Biochemist: The target is the HrpF protein, or possibly one domain of it, and the binder is an antibody Fv.

Target sequence: MSIAQISLPKGVGPHAEKLFDAITQASNADELNRAGGKAEGFVLGLESTKAIKSQVAESLYVAYDDAASQRAAELA

Starting design: VH: QVQLVQSGAEVKKPGASVKVSCKAFGYTFTNNAIHWVRQAPGQGLEWVGWIDASNGKTNYAQKFQGRVTMTRDTSISTAYMELSRLRSDDTAVYYCARFTESYQILGIWGQGTMVTVSS VL: DIQMTQSPSSVSASVGDRVTIACRASESNDYAVNWYQQRPGKAPQLLIYADDTLQSGVPSRFSGSGSGTDFTLTINSLQPEDFATYYCQQYYDQIVTFGGGTKLEIK

Predicted structure:
Amino acid sequence: MSIAQISLPKGVGPHAEKLFDAITQASNADELNRAGGKAEGFVLGLESTKAIKSQVAESLYVAYDDAASQRAAELA
Amino acid sequence: QVQLVQSGAEVKKPGASVKVSCKAFGYTFTNNAIHWVRQAPGQGLEWVGWIDASNGKTNYAQKFQGRVTMTRDTSISTAYMELSRLRSDDTAVYYCARFTESYQILGIWGQGTMVTVSS
Amino acid sequence: DIQMTQSPSSVSASVGDRVTIACRASESNDYAVNWYQQRPGKAPQLLIYADDTLQSGVPSRFSGSGSGTDFTLTINSLQPEDFATYYCQQYYDQIVTFGGGTKLEIK
Repeated sequence: MSIAQISLPKGVGPHAEKLFDAITQASNADELNRAGGKAEGFVLGLESTKAIKSQVAESLYVAYDDAASQRAAELA
Repeated sequence: QVQLVQSGAEVKKPGASVKVSCKAFGYTFTNNAIHWVRQAPGQGLEWVGWIDASNGKTNYAQKFQGRVTMTRDTSISTAYMELSRLRSDDTAVYYCARFTESYQILGIWGQGTMVTVSS
Repeated sequence: DIQMTQSPSSVSASVGDRVTIACRASESNDYAVNWYQQRPGKAPQLLIYADDTLQSGVPSRFSGSGSGTDFTLTINSLQPEDFATYYCQQYYDQIVTFGGGTKLEIK
């Protein structure tokens, strides 16, 4: 799932995209794991402060997890 | 040049269906969602829904749920909107628009497709 | 769902005037309000995004402001080419909502 259609608070979109690119462009497993962790922390912060609804948070988690799984397979 | 090019005007009878196409140029079609927005003559903009070009997932405005179907064909970079059981108040210009990734906005619009529903 | 209430529905003004268009969201959230300009017979075009950021190529006489539920578009020193309809919009919880529009007519 692309993150581009996910509705996000003002100013959040570019950060969400930067984290997505860090996952898709990771050059090794360590870099990928760090990028994935940063993205998970980002979503947790948005959800825990109620900046986004749980359904939006789930969409972000799925998008980041799918990107990480795909990149892991590419690196293997 | 990034652009969206839509199919030509349609004239339909009440009860029929219409399928409008929206072909993307100048970017990787699967990177973005395509939104559909309509405008009845002399009226404002009304969001119909979106389709994710990569996976075909859709989200429709409640008003159109059950009457609209959005699809895409990634091999020809084309999105479609089909509206069924047409009535006279479906007469409108139908626009497709690309959801712009950087700022979550409708930044690129097609030229519009006039759909006229009359007896 | 968010409703966007736009006022006035139309306004008549002279070249050089300052015009302000209001948009009210039915509930407060931290999501951006965007503004579109639509000239007669044309598709809408993005004018302002993220409440107050001008799209590339938009003249500086346009400005946006607001927070919470209350947002405004201001045109300082109205020009003949500004004759158009203006829409506010928010993309919240996967749903796009437009205001009803404001038709700007030049006297």

Where is the site?

Structural biologist: It is mainly the target's loop from Ser2 to Lys10, with Gly13, Pro14 and Glu17 on the following helix and Ile52, Lys53 and Val56 nearby. Numbering is sequential along each chain, including heavy and light. Structures and outcomes alike are computed rather than measured, each effect coming from a comparison of predicted interfaces.

Biochemist: With the start as our working design, what does light Y31R in CDR-L1 do?

Structural biologist: It is predicted to bind far worse. Light Tyr31 lies against target Ser7, Leu8 and Pro9 and hydrogen-bonds to the Ser7 backbone. With arginine, no reliable complex emerges, suggesting that a flexible, charged chain cannot replace the ring.

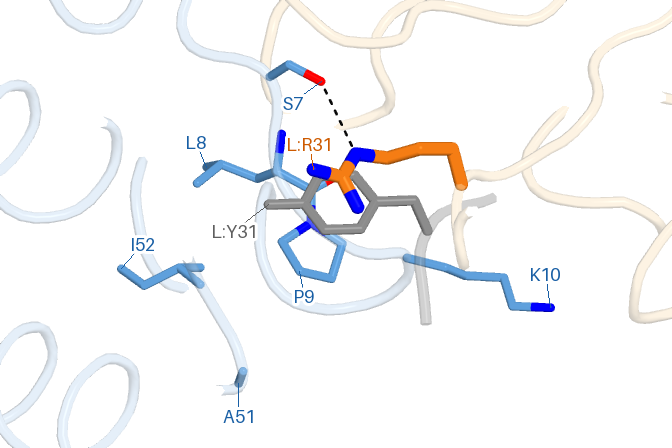
Light Y31R beside target Ser7 to Lys10, with the old side chain gray, the new one orange and target residues blue. The close-ups each come from a single predicted structure, whose polar contacts are dashed; the text goes by what most predictions agree on, which may be fewer bonds.

Biochemist: What about heavy Y103I in CDR-H3 with light D30G in CDR-L1?

Structural biologist: This variant is predicted to bind better and becomes the working design. Heavy Ile103 gives up the tyrosine's contact with target Pro14, while light Gly30 keeps a backbone-to-backbone hydrogen bond with target Lys10, which needs no side chain. Some packing on target Ala4 and Leu8 goes, but heavy Glu101 also stops crowding the like charge of target Glu17. That relief may help, though neither edit can be credited alone.

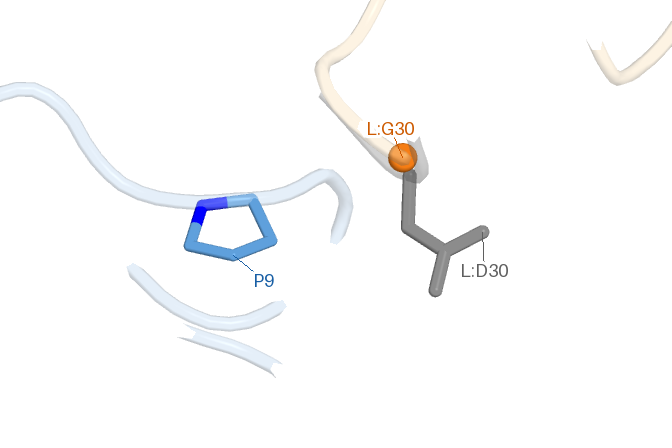
Light D30G beside target Pro9.

Biochemist: And heavy Q104M, in CDR-H3?

Structural biologist: Predicted binding is far worse. Heavy Gln104 hydrogen-bonds to the backbone of target Ile6 and Leu8. Methionine has similar reach but no amide, which probably explains why the variant cannot be placed with confidence.

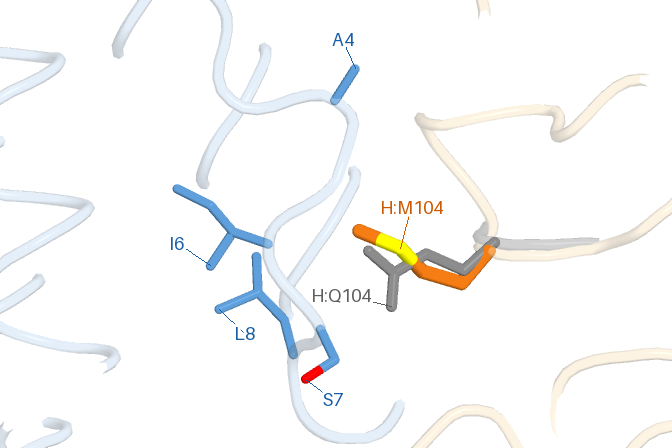
Heavy Q104M with target Ala4, Ile6, Ser7 and Leu8.

Biochemist: How does light G30K fare alongside light D51N in CDR-L2?

Structural biologist: The pair is predicted to bind far worse, with no dependable arrangement on the target. Both positions contact target Lys10 in the working design, light Asp51 through a salt bridge. Removing that negative charge and adding a positive one nearby could each hurt.

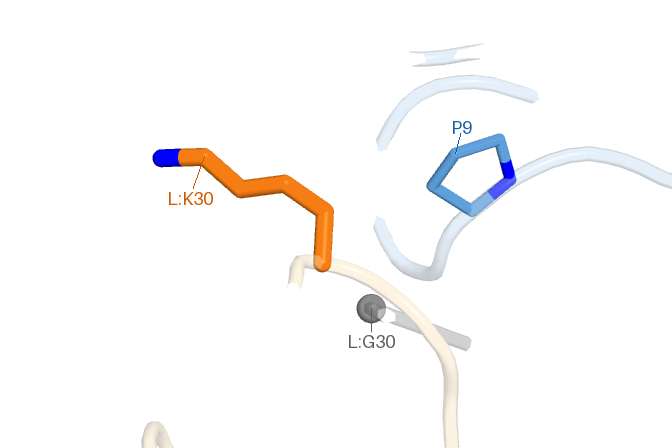
Light G30K next to target Pro9.

Biochemist: What happens with light Y91V in CDR-L3?

Structural biologist: It is expected to bind far worse, and its placement is uncertain. Light Tyr91 hydrogen-bonds to the backbone of target Gln5 and rests against Ser7. Valine lacks the hydroxyl and is probably too short to fill that space.

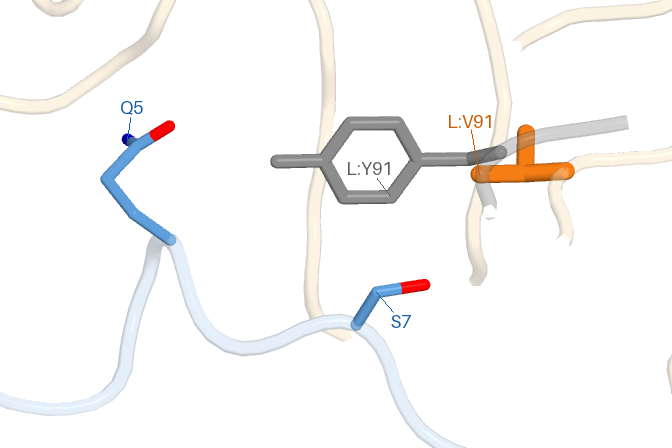
Light Y91V with target Gln5 and Ser7.

Biochemist: And light Q94Y, in the same loop?

Structural biologist: The prediction is worse binding. Light Gln94 hydrogen-bonds to the backbone of target Gln5 and, through its own backbone, to Ser7. Tyrosine trades these for packing on target Gln5 and Ile6 and a hydrogen bond to Ser59. Even a salt bridge gained between light Asp93 and target Lys53 apparently fails to compensate.

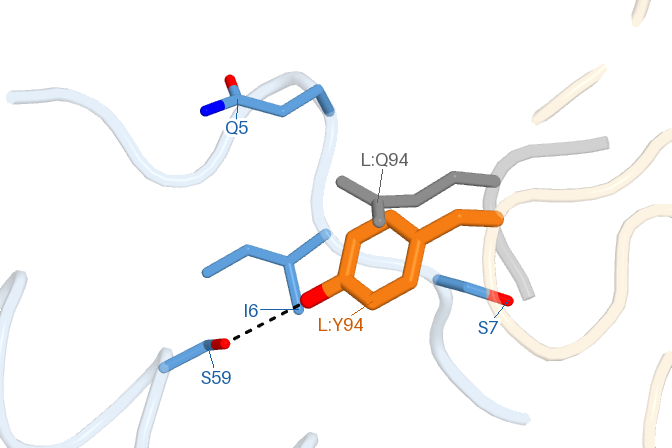
Light Q94Y among target Gln5, Ile6, Ser7 and Ser59.

Biochemist: What of heavy W50L in CDR-H2 with light A50V in CDR-L2?

Structural biologist: Together they are predicted to bind far worse, leaving no trustworthy complex. Heavy Trp50 presses against target Gln5, and light Ala50 just grazes target Lys10. Losing the broad ring or crowding the lysine could be responsible.

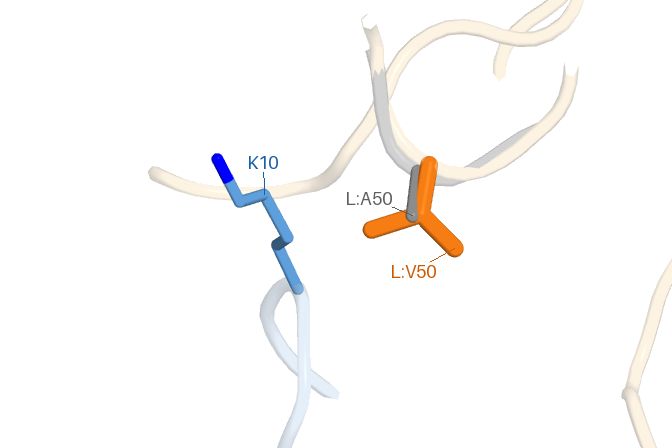
Light A50V near target Lys10, with the variant laid onto the earlier design's pose.

Biochemist: How about light Y92F in CDR-L3?

Structural biologist: That is predicted to bind worse. Light Tyr92 hydrogen-bonds to target Lys53, whereas phenylalanine only lies against it. Since the residues differ by just a hydroxyl, that bond appears useful.

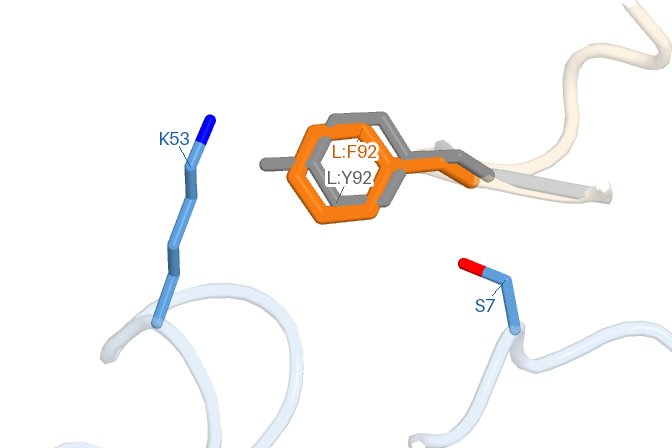
Light Y92F with target Ser7 and Lys53.

Biochemist: What does light Y31V give?

Structural biologist: Far worse predicted binding, without a settled position on the target. Valine is hydrophobic, but it cannot make the tyrosine's hydrogen bond and probably cannot span target Ser7 to Pro9. Taken with the arginine variant, this points to a need for the ring, its hydroxyl or both.

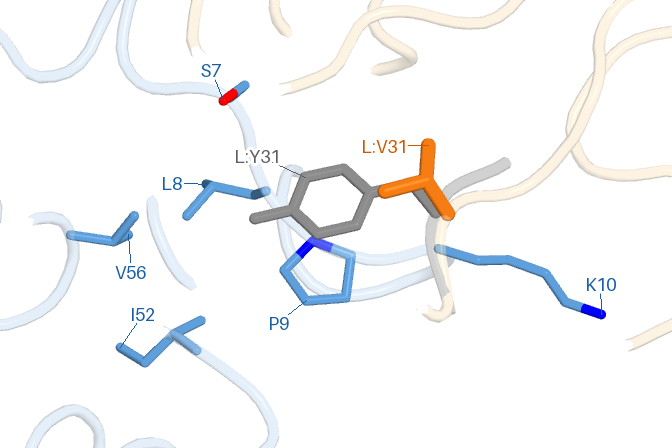
Light Y31V laid onto the earlier design's pose, with target Ser7 to Lys10, Ile52 and Val56.

Biochemist: And heavy A33N, in CDR-H1?

Structural biologist: This variant is predicted to bind far worse. Heavy Ala33 only brushes target Gln5, so little direct contact is at stake. Asparagine may be too large for the space, but the modelled complex is too uncertain to tell.

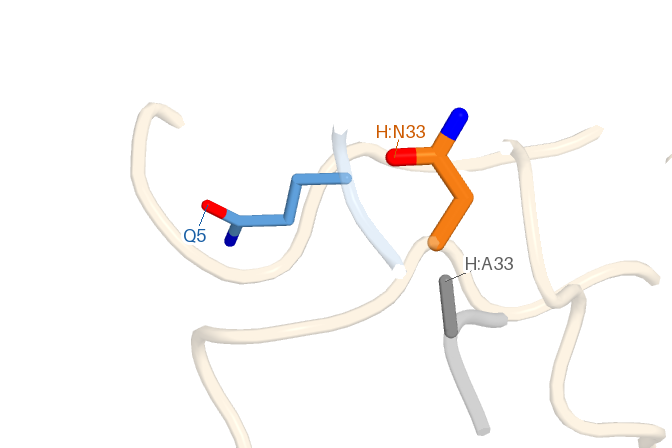
Heavy A33N beside target Gln5.

Biochemist: What if heavy W50P is combined with light Y91H?

Structural biologist: Binding is expected to be far worse, and no convincing complex forms. Both original rings contact target Gln5. Proline removes a broad surface and may distort the backbone, while histidine may not reach the tyrosine's hydrogen-bond partner. Their effects cannot be separated.

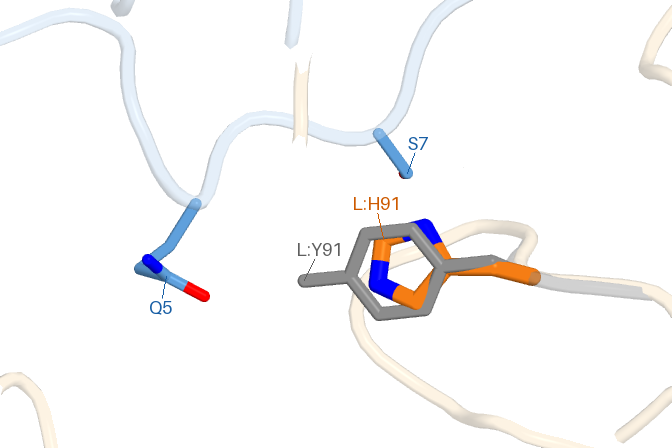
Light Y91H laid onto the earlier design's pose, near target Gln5 and Ser7.

Biochemist: How does light Q94N fare?

Structural biologist: It is predicted to bind better and is carried into the working design. Light Asn94 loses the bond to target Gln5 but keeps its backbone bond to Ser7, and adds hydrogen bonds to that serine's backbone and side chain. The shorter amide seems to fit here more neatly than glutamine or tyrosine.

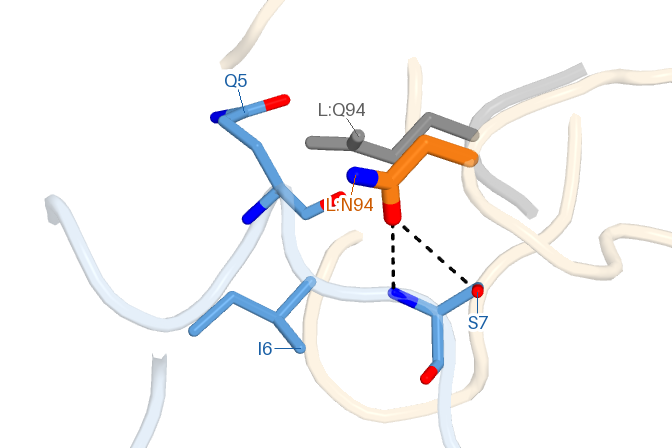
Light Q94N with target Gln5, Ile6 and Ser7.

Biochemist: What about heavy S102W in CDR-H3?

Structural biologist: Predicted binding gets worse. Heavy Ser102 skims target Gly13, Pro14 and Glu17, while tryptophan packs against Ile3, Gly13, Ala16, Glu17 and Phe20. The contacts don't explain the loss, but they show that touching more surface need not help.

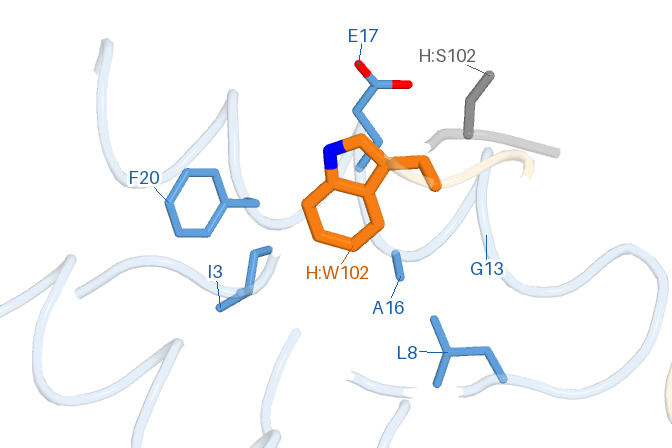
Heavy S102W among target Ile3, Gly13, Ala16, Glu17 and Phe20.

Biochemist: And heavy N31R in CDR-H1 with heavy E101N in CDR-H3?

Structural biologist: The pair is predicted to bind better, so both edits join the working design. Heavy position 31 has no stable target contact before or after, and heavy Asn101 rests on target Ala4 as the glutamate did. A less negative binder may suit the region around target Glu17, but the contacts show no cause, and neither edit is isolated.

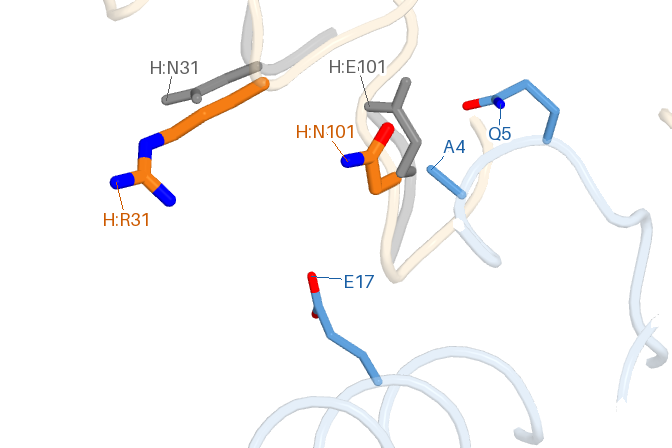
Heavy E101N and heavy N31R with target Ala4, Gln5 and Glu17.

Biochemist: What comes of heavy K57E in CDR-H2 with heavy S102W?

Structural biologist: This variant is predicted to bind worse. Heavy Glu57 just reaches target Gln5, where lysine made no lasting contact. Heavy Trp102 exchanges the serine's packing on target Pro14 for a wider patch including Ile3, Leu8 and Phe20. The tryptophan is a plausible cause, given its earlier result, while the charge reversal's share is unclear.

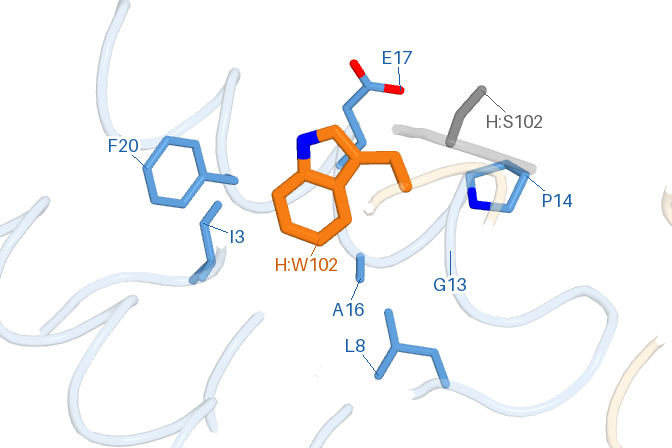
Heavy S102W with target Ile3, Leu8, Pro14, Glu17 and Phe20.

Biochemist: How about heavy Q104N with light A32D in CDR-L1?

Structural biologist: Far worse binding is predicted. Heavy Asn104 loses the hydrogen bonds to the backbone of target Ile6 and Leu8, presumably because it is too short. Light Asp32 lies against target Lys10 as alanine did, without forming a salt bridge. The lost bonds fit the methionine result, though the aspartate may contribute.

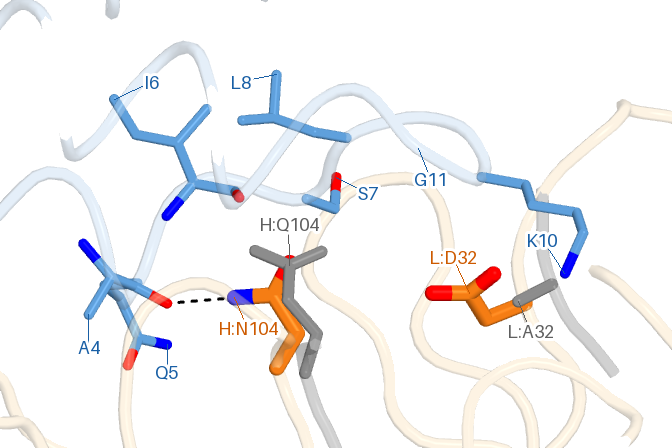
Heavy Q104N and light A32D with target Ala4 to Leu8, Lys10 and Gly11.

Biochemist: What does heavy S102W do alone in the present working design?

Structural biologist: Again it is predicted to bind worse. Tryptophan leaves target Pro14 for the patch around Ile3 and Phe20, and heavy Asp52 gains a hydrogen bond to target Ser2. The penalty therefore arises without heavy K57E, perhaps because the bulk shifts how CDR-H3 sits.

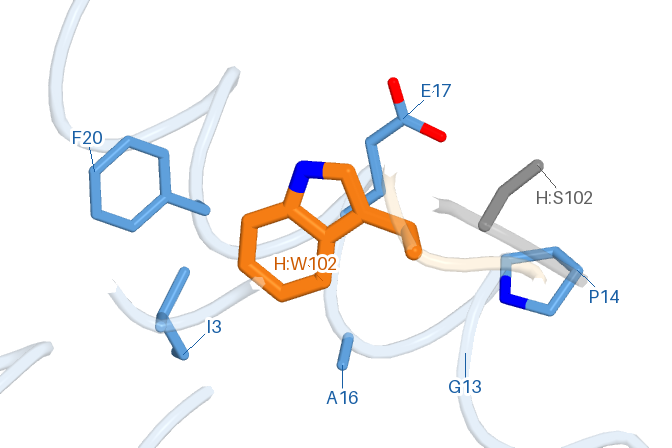
Heavy S102W near target Ile3, Gly13, Pro14, Ala16, Glu17 and Phe20.

Biochemist: And heavy N32Y in CDR-H1 together with heavy S102W?

Structural biologist: That combination is predicted to bind far worse. Neither residue at heavy position 32 holds a target contact. Heavy Trp102 now packs only on target Glu17, in place of Pro14, and heavy Asn101 loses target Ala4. The tyrosine may deepen the tryptophan's penalty by displacing CDR-H3.

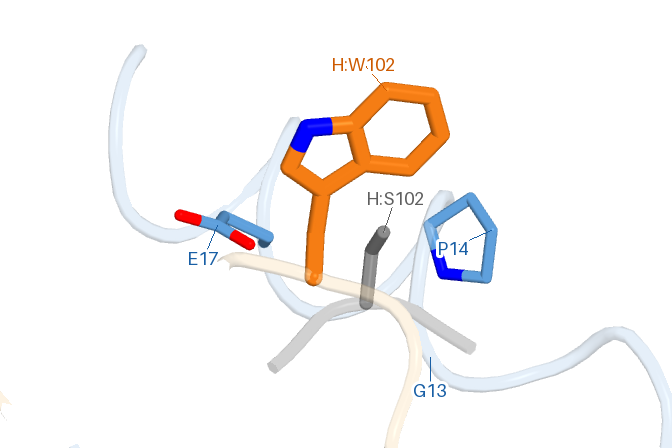
Heavy S102W beside target Gly13, Pro14 and Glu17.

Biochemist: Which design is best overall?

Structural biologist: The one carrying heavy N31R, E101N and Y103I with light D30G and Q94N. It is predicted to bind far better than the start, and its interface is modelled with confidence.

Final design: VH: QVQLVQSGAEVKKPGASVKVSCKAFGYTFTRNAIHWVRQAPGQGLEWVGWIDASNGKTNYAQKFQGRVTMTRDTSISTAYMELSRLRSDDTAVYYCARFTNSIQILGIWGQGTMVTVSS VL: DIQMTQSPSSVSASVGDRVTIACRASESNGYAVNWYQQRPGKAPQLLIYADDTLQSGVPSRFSGSGSGTDFTLTINSLQPEDFATYYCQQYYDNIVTFGGGTKLEIK

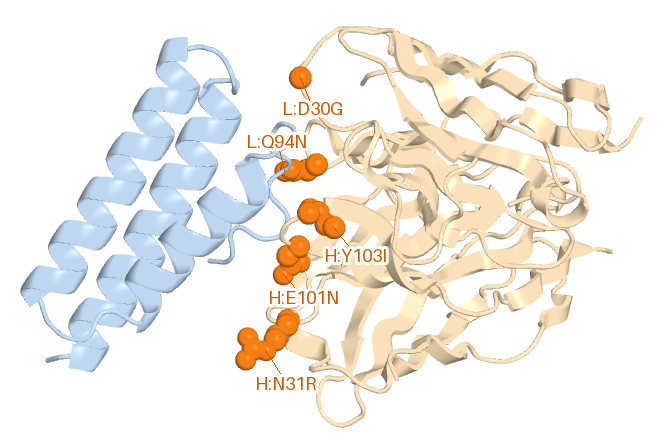
The whole final complex, with the target pale blue, the binder pale orange and side chains that differ from the start as orange spheres.

Biochemist: So what does this target want from a binder?

Structural biologist: The predictions favor hydrogen bonds to its loop, especially the backbone, from side chains of matching length: glutamine at heavy 104 for target Ile6 and Leu8, and asparagine at light 94 for target Ser7. They favor tyrosines at light 31 and 91 along that loop, and at light 92 for target Lys53. Paired edits suggest, less firmly, keeping heavy Trp50 against target Gln5, light Asp51 and small neighbours around target Lys10, and a neutral residue at heavy 101.

They disfavor replacing those tyrosines, shortening or removing the heavy Gln104 amide, and adding bulk at heavy 33, heavy 102 or light 94, even where a larger side chain touches more of the target.